Mutations in a minibinder designed against the MEMO1 family protein FLL46_16385

The target was the bacterial MEMO1 family protein FLL46_16385: MRVRKAAVAGSFYPADGDILAQYVDQLLDESASVFSENGDYQPESAPQKHVLSPDKHSSKALIVPHAGYQYSGKIAAYAYSMLRARKNKISRIVLLGPCHRVWIEGLAIPSVEYFSTPLGEIPLDKQKLQELTQFVQIQISDLAHQEEHSLEVQIPFIQRIFDKIKLIPIAVGGASTEQVSEIIEYLWEGAETIFLISSDLSHFLDYHTARETDRKTTEYINNLDYQSLNHEMACGSTPIQGLLKVAQEKSMQVSTLAQCNSGDTAGDKSRVVGYASYAIY

The starting binder had this sequence: FDEEKFELFLLYDKIYSEIYNYLDKGKKFKSKEELLKFVSERMTKEDFEKNKKRFARFYESYKESRQ

Modelled complex:
């Protein structure tokens, strides 16, 4: 169990390594142009956003969607493109997302040394993972990670941006906001560490209802109102709540980078999934 | 892209959210049959039959945790 193999190559993102690299690089390049020197919001997919200068923003955390790349990859790329300028300053990524396949009481970390994608292997931070075992809410479970797509779909973006990086992957199950926030505070560290929260927003609502629901979710996130979030608003509401609790305690701010739903990208408007990306700074 | 597999994973996201929201309200599942009924009411019969074993395994993990 040295390496966690990719579970969703070919279904969420291209299985061919060269195609995957080109796909991700194109998404990143296209998303970087949104933060043009004009500062204007530009994407036709109707993201609700603050316009940020990517080179001057020192985000501590990002919230990104985890649907198939044809649906949400552009939205995720708005967040990831901001990290390119910091590739030599960031050495650790803490990646949290929902655990969909296995019930976990608390938070699950893997025992493997690497995760892999068609782009190759990404090393895990073994020392930090070992340190996390001191917390009662932490479980070691490779099974919780084995088929879990929520974290995996983020990895090709990370691999295309960073040459040297260590990953701390955390699948969040039945946990309280406080249990998650305690782990986030423990791992906070300095400028070398960034947090990524993987979450889609509303699921399978009609287009109009989804836009209204997701607008309210974005308002709660932008206001650090973690207590108003629930799992109907976002599949990753628990890790989001934990992050926002820490952000509130540290008097941080949130910017919405991009927002849409699957009806705006490739999908049927009668049943859509909401997507957004946010920066916490 | 394997569109069927992708659509199935979207279903998992939805059902995960509904299960955890149910539990957040102080409810619990007393049996495998209760959880499977909950899930079956929230998807098509075809999707339920294809995924029944996965939700049964989810219940076994839940029972083992003794929430």
């Amino acid at each position: 169990m040295r390496v966690r193999k990719a579970a969703v190559a070919g279904s969420f993102y291209p299985a061919d390594g060269d195609i995957l690299a080109q796909y991700v690089d194109q998404l990143l390049d296209e998303s970087a142009s949104v933060f043009s020197e004009n500062g204007d919001y530009q994407p036709e997919s109707a993201p609700q956003k603050h316009v940020l200068s990517p080179d001057k923003h020192s985000s501590k955390a990002l919230i990104v969607p985890h649907a198939g790349y044809q649906y949400s990859g552009k939205i995720a790329a708005y967040a990831y493109s901001m990290l390119r300028a910091r590739k030599n300053k960031i050495s650790r990524i803490v990646l949290l997302g929902p655990c969909h396949r296995v019930w976990i009481e608390g938070l699950a970390i893997p025992s493997v040394e690497y995760f892999s994608t068609p782009l190759g292997e990404i090393p895990l931070d073994k020392q930090k993972l070992q340190e996390l075992t001191q917390f009662v809410q932490i479980q070691i479970s490779d099974l919780a990670h084995q088929e879990e797509h929520s974290l995996e779909v983020q990895i090709p973006f990370i691999q295309r941006i960073f040459d040297k990086i260590k990953l701390i992957p955390i699948a969040v199950g039945g946990a309280s906001t406080e249990q998650v926030s305690e782990i986030i505070e423990y791992l906070w560290e300095g400028a070398e560490t960034i947090f990524l929260i993987s979450s889609d927003l509303s699921h399978f609502l009609d287009y109009h209802t989804a836009r209204e629901t997701d607008r309210k979710t974005t308002e709660y996130i932008n206001n650090l109102d973690y207590q108003s979030l629930n799992h109907e608003m976002a599949c990753g509401s628990t890790p989001i709540q934990g992050l926002l609790k820490v952000a509130q305690e540290k008097s941080m701010q949130v910017s919405t980078l991009a927002q849409c739903n699957s009806g705006d990208t490739a999908g049927d408007k009668s049943r859509v999934v909401g997507y957004a990306s946010y920066a916490i700074y | 892209f394997d569109e069927e597999k992708f659509e199935l994973f979207l279903l998992y996201d939805k059902i995960y959210s509904e299960i955890y929201n149910y539990l957040d309200k102080g409810k619990k599942f007393k049996s495998k049959e209760e959880l499977l009924k909950f899930v079956s009411e929230r998807m098509t019969k075809e999707d339920f039959e294809k995924n029944k074993k996965r939700f049964a395994r989810f219940y076994e993990s839940y029972k083992e945790s003794r929430q």

All structures and binding changes described here were predicted by a model, and none was observed experimentally.

The L10N mutation left predicted binding essentially unchanged, and the starting design remained the parent. In the binder's first helix, Asn10 lay against the target's Phe204 and Val273 just as Leu10 had, which suggests that this spot did not require a hydrophobic side chain.

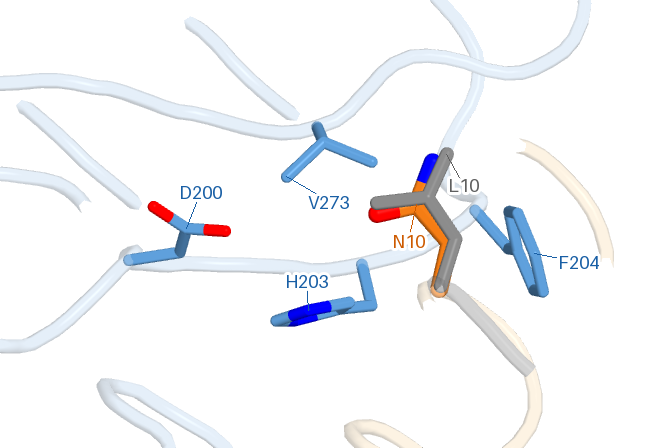
L10N near target Phe204 and Val273, with the old side chain in gray, the new one in orange and target residues in blue. Here and below, any dashes link polar atoms that lie close in one sampled model; some don't hold up in repeat predictions, and the text doesn't count them.

Y16F also made little difference to the modelled interaction and was not kept. Binder Tyr16 had touched target Pro98, Cys99 and His100 and hydrogen-bonded to the backbone of Val172. Phe16, lacking the hydroxyl, rested against His100 and Arg101, so that bond appeared dispensable.

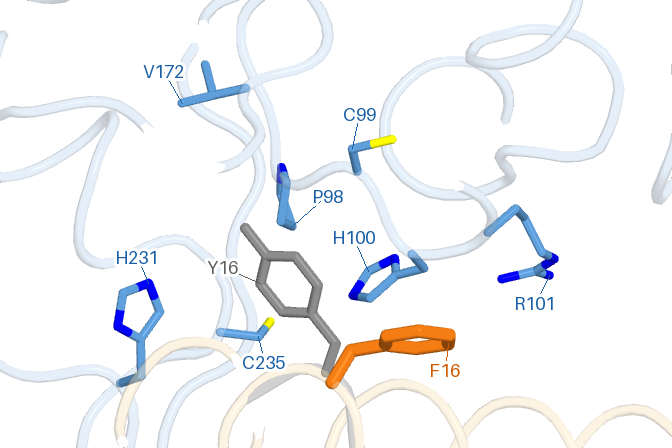
Y16F with target Pro98, Cys99, His100, Arg101 and Val172.

A mutant combining F9Y, Y20I and Y62L was less likely to bind, by the model, and was dropped. Binder Tyr9 kept the contacts of Phe9, and Leu62 still touched target Trp103. Ile20 retained Trp103 and His231 but no longer reached target Gly173 and Gly174. Losing a flat ring against these glycines is a plausible cost, although Y20I was not tested alone.

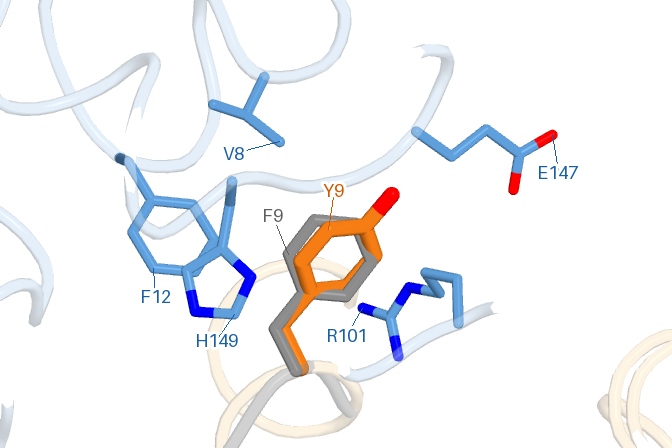
F9Y among target Val8, Phe12, Arg101, Glu147 and His149.

Together, L10V, F58I and Q67H were computed to be unfavorable, and the parent stood. The shorter binder Val10 kept target Phe204 but lost Val273. In the binder's third helix, Phe58 had covered target Val102 and Trp103, whereas Ile58 only grazed Trp103. Neither residue at position 67 made a lasting contact, so thinner packing at the other sites was the likelier cause.

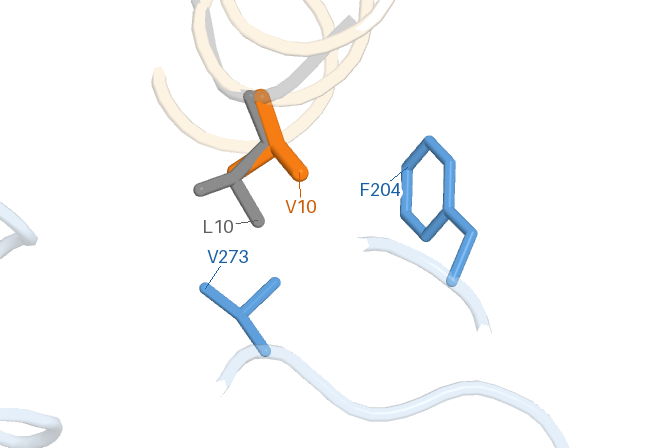
L10V beside target Phe204 and Val273.

With F1Y, F9V and L23Q, the modelled interaction became weaker, and the mutant was set aside. Binder residue 1 moved from target Ser11, Phe12 and Gln70 to Gly10, Tyr13 and Pro14. Val9 kept target Phe12 and His149 but lost Val8 and Arg101, while Gln23 placed a polar amide against target Trp103. Either loss of hydrophobic surface could have contributed.

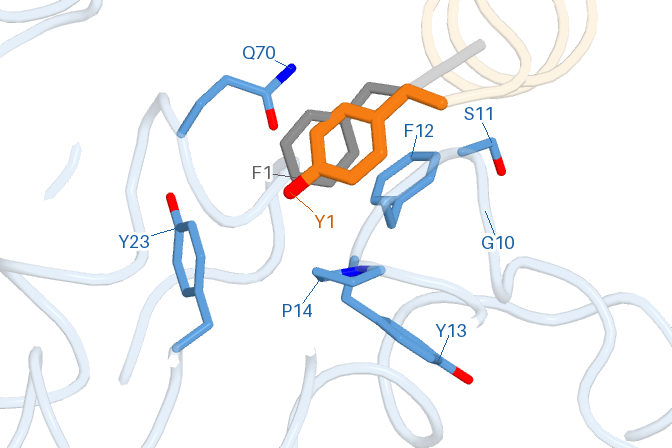
F1Y near target Gly10, Ser11, Phe12, Tyr13, Pro14 and Gln70.

D13N reduced predicted binding and was rejected. Binder Asp13 had hydrogen-bonded to target His66, His100 and His203, despite lying near the similarly charged Asp200. The model could not place the Asn13 mutant reliably, so its contacts offered no explanation.

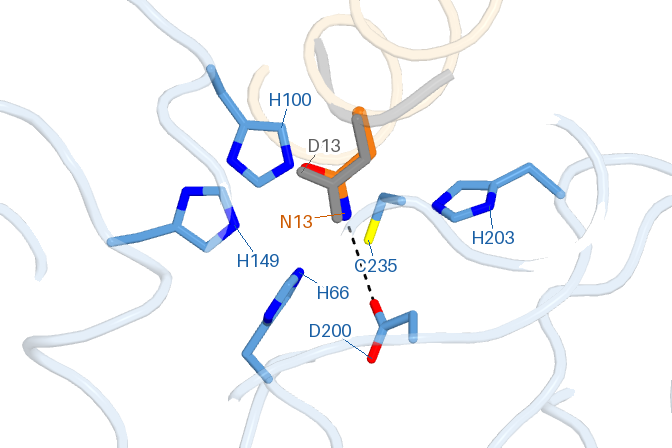
D13N with target His66, His100, Asp200 and His203.

D13G was likewise predicted to diminish binding and was not retained. Without a side chain, binder Gly13 lost the histidine hydrogen bonds and only brushed target His100 and His203. Relief from the charge of Asp200 apparently did not compensate for emptying this polar site, and glycine may also have loosened the helix.

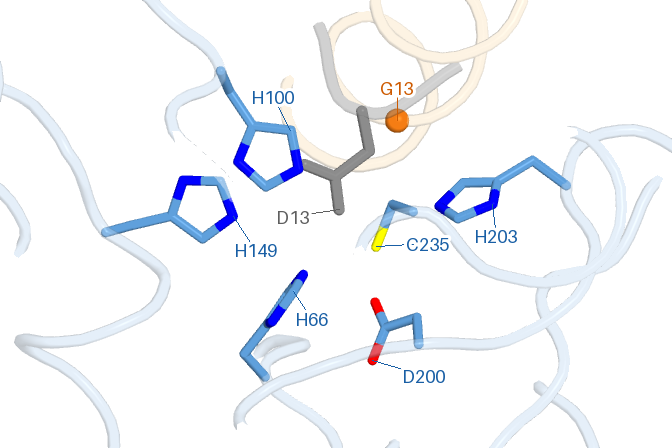
D13G facing target His66, His100, Asp200 and His203.

The L23F mutant was more likely to bind, by the model, and became the parent. Binder Phe23 contacted target Trp103, as Leu23 had. With no new partner gained, the benefit probably came from a broader aromatic surface against the indole ring.

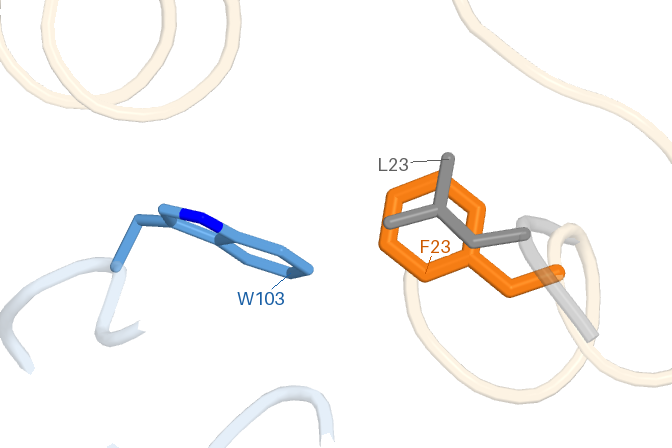
L23F against target Trp103.

Adding F9Y, Y16F and F58Y improved predicted binding, and all three were carried forward. Binder Tyr9 preserved the packing of Phe9 and added a hydrogen bond to the backbone of target Glu147. Phe16 kept target Pro98, Cys99 and His100 and also reached His231 and Cys235, while Tyr58 added Arg101 to Val102 and Trp103. No single mutation could be credited, since Y16F had been neutral alone and F9Y had appeared in an unfavorable combination.

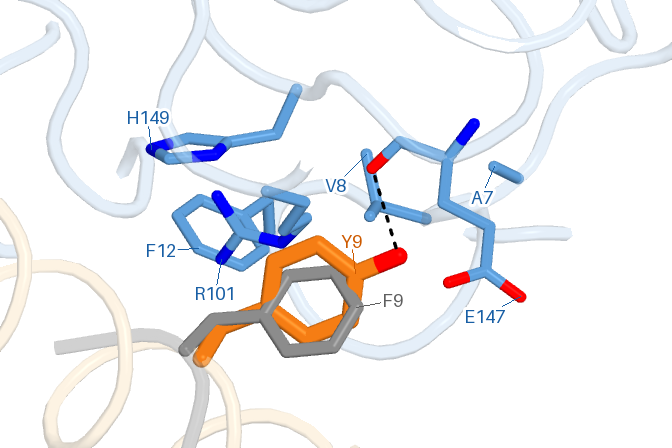
F9Y with target Val8, Phe12, Arg101, Glu147 and His149.

The pair F1M and Y12E was computed to be strongly unfavorable and was discarded. Binder residue 1 exchanged target Tyr13 and Pro14 for Ser11. Glu12 formed a salt bridge with target Arg101, where Tyr12 had offered its ring, but binder Phe16 shifted toward that arginine and away from Pro98, Cys99 and His231. The new charge pair seemingly could not offset the disturbed packing.

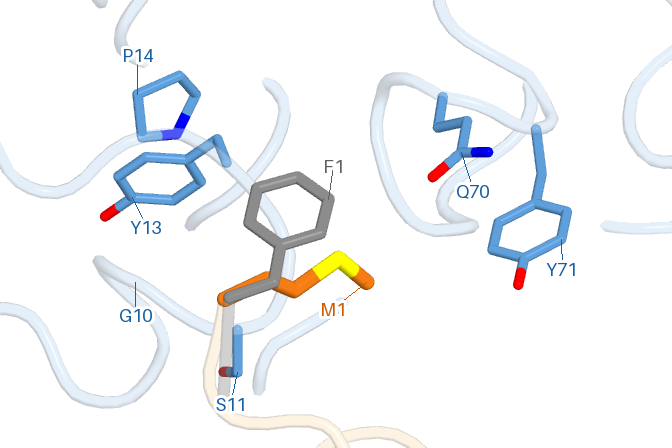
F1M near target Ser11, Tyr13 and Pro14.

F6L with R54K sharply reduced predicted binding, leaving the parent in place. Binder Leu6 kept target Ser11 and Phe12 but lost the contact that Phe6 had made with Tyr71. Lys54 lacked the salt bridge from Arg54 to target Glu147 and sat near the positive Arg101. Binder Phe16 again slipped from Pro98, Cys99 and His231, so the damage may have extended beyond the mutated sites.

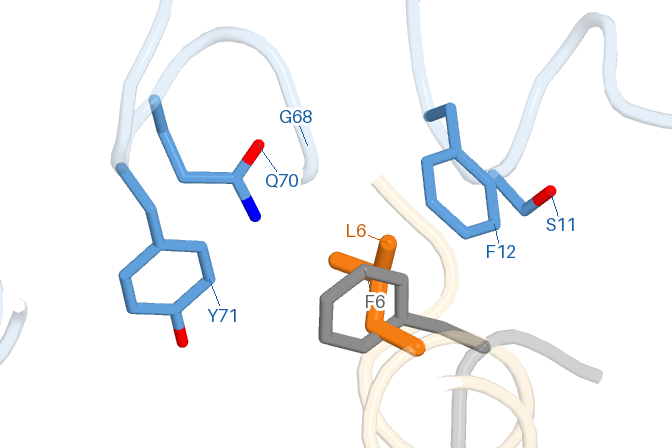
F6L beside target Ser11, Phe12 and Tyr71.

D13Q with Y58N was predicted to boost binding, and this mutant became the parent. In the preceding parent, binder Asp13 had touched target His100 and formed a salt bridge with Arg101. The longer, neutral Gln13 hydrogen-bonded to His100 and His203 and reached Phe204. Asn58 gave up Val102 but stayed against Trp103 and hydrogen-bonded to the backbone of Arg101. Binder Leu8, Leu10 and Tyr12 gained contacts with target Arg101, Phe204 and Trp103, respectively, while the binder's N-terminal end lost contacts with Gly10, Ser11 and Phe12. The gain may have reflected this overall reseating and could not be assigned to either mutation.

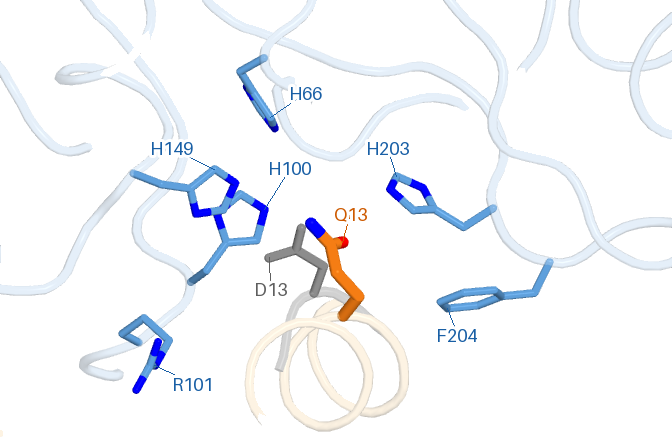
D13Q with target His100, Arg101, His203 and Phe204.

F1M alone left predicted binding about the same and was not adopted. Binder Phe1 had by then only skimmed target Gly10 and Ser11, and Met1 lay against Ser11. This tolerance pointed to Y12E as the costly part of the earlier pair, although the parent had since changed.

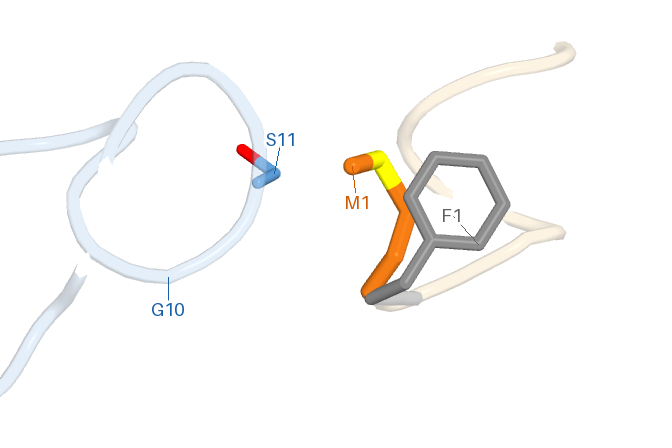
F1M beside target Gly10 and Ser11.

E7Q weakened the modelled interaction and was rejected. Neither Glu7 nor Gln7 of the binder touched the target consistently, so direct contacts did not explain the result. The binder did regain its N-terminal contacts while losing those that Leu8, Leu10 and Tyr12 had recently acquired, suggesting an indirect effect on its seating.

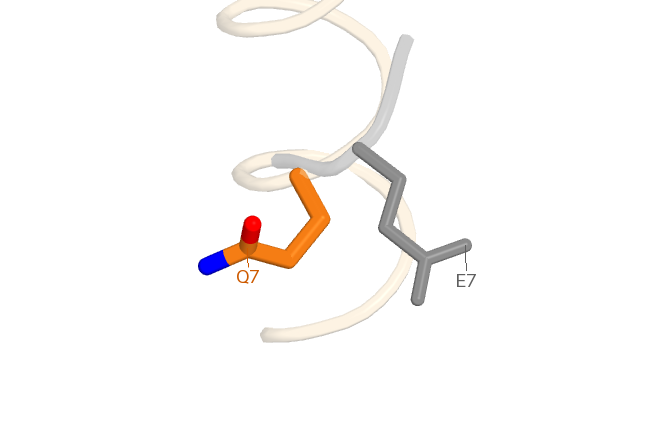
E7Q, with no target residue close enough to be drawn.

A mutant carrying F1H, Q13W and S61L was much less likely to bind, by the model, and was dropped. Binder His1 made no persistent contact, and Leu61 met target Val102 and Leu143 more fully than Ser61 had. Trp13 lay against target His203, Phe204 and Cys235 without the hydrogen bonds of Gln13, and binder Tyr62 lost its backbone hydrogen bond to Trp103. Added bulk at position 13 or 61 may have displaced the helices.

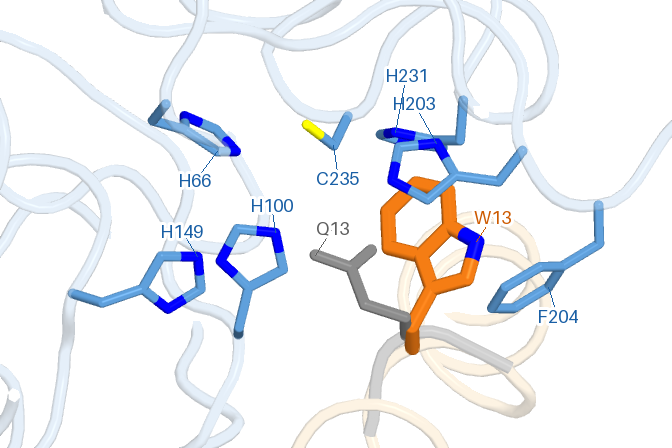
Q13W among target His100, His203, Phe204 and Cys235.

N21D with S61T was computed to be unfavorable and was not kept. Binder Asn21 had hydrogen-bonded to target Glu232, whereas Asp21 set a negative charge beside it, probably causing repulsion. Thr61 made only a glancing contact with Trp103, and binder Gln13 lost its bond to target His100.

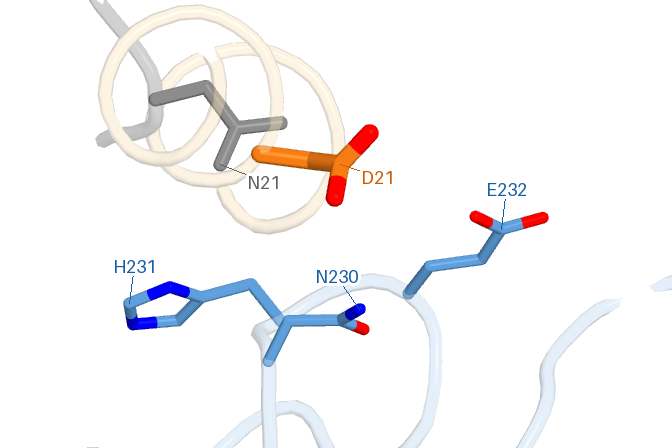
N21D next to target Asn230, His231 and Glu232.

Q13E with D47E produced no appreciable change in predicted binding, and the parent was retained. Binder residue 47 had no stable target contact before or after. Glu13 lost the hydrogen bonds of Gln13 but remained against target His203 and Phe204, suggesting that reach and fit mattered more here than those particular bonds.

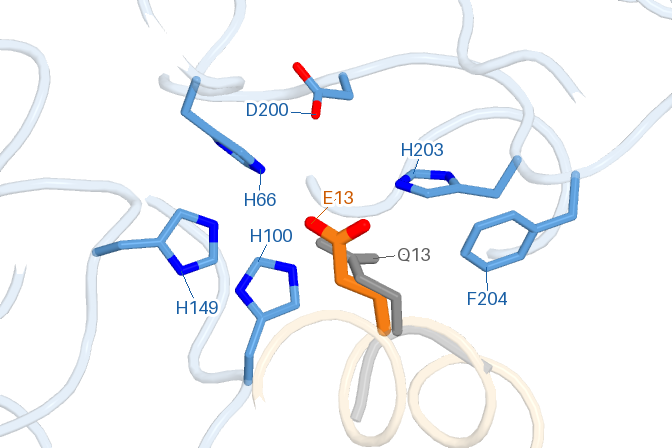
Q13E with target His100, Asp200, His203 and Phe204.

The best design overall carried F9Y, D13Q, Y16F, L23F and F58N. Its predicted binding was greatly improved over the start, and its interface was modelled with confidence.

Its sequence was: FDEEKFELYLLYQKIFSEIYNYFDKGKKFKSKEELLKFVSERMTKEDFEKNKKRFARNYESYKESRQ

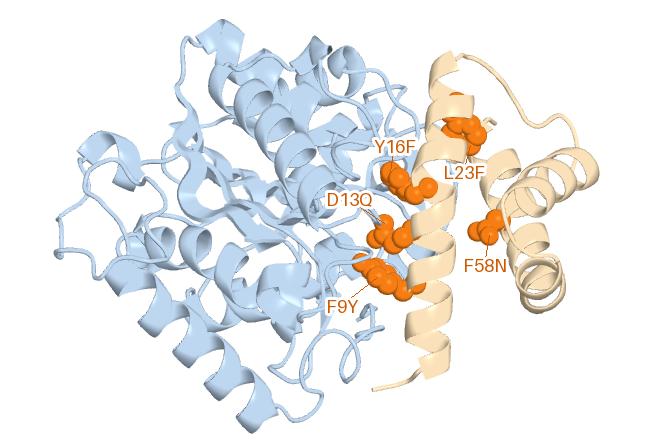
The final complex, with the target in pale blue, the binder in pale orange and side chains that differ from the start as orange spheres.

Overall, the predictions favored a binder that enclosed target Trp103 with hydrophobic and aromatic side chains from all three helices, including Tyr12, Tyr20 and Phe23, with the last of these the only individually demonstrated gain. They also favored rings at binder position 9, against target Phe12 and His149, and at position 16, against Pro98, His100 and Cys235. The histidine-rich site accepted Gln or Glu at binder position 13, long enough to reach Phe204. Polar support came from binder Asn21 to target Glu232, Arg54 to Glu147 and Asn58 to the Arg101 backbone, while positions 1 and 10 tolerated some substitution.

The predictions disfavored Gly or Asn at binder position 13 and Gln in place of Glu7. On the weaker evidence of combined mutations, they also argued against Trp13, Lys54, an acid facing target Glu232, and replacing the rings at binder positions 6, 9, 12 and 20 with smaller or charged side chains.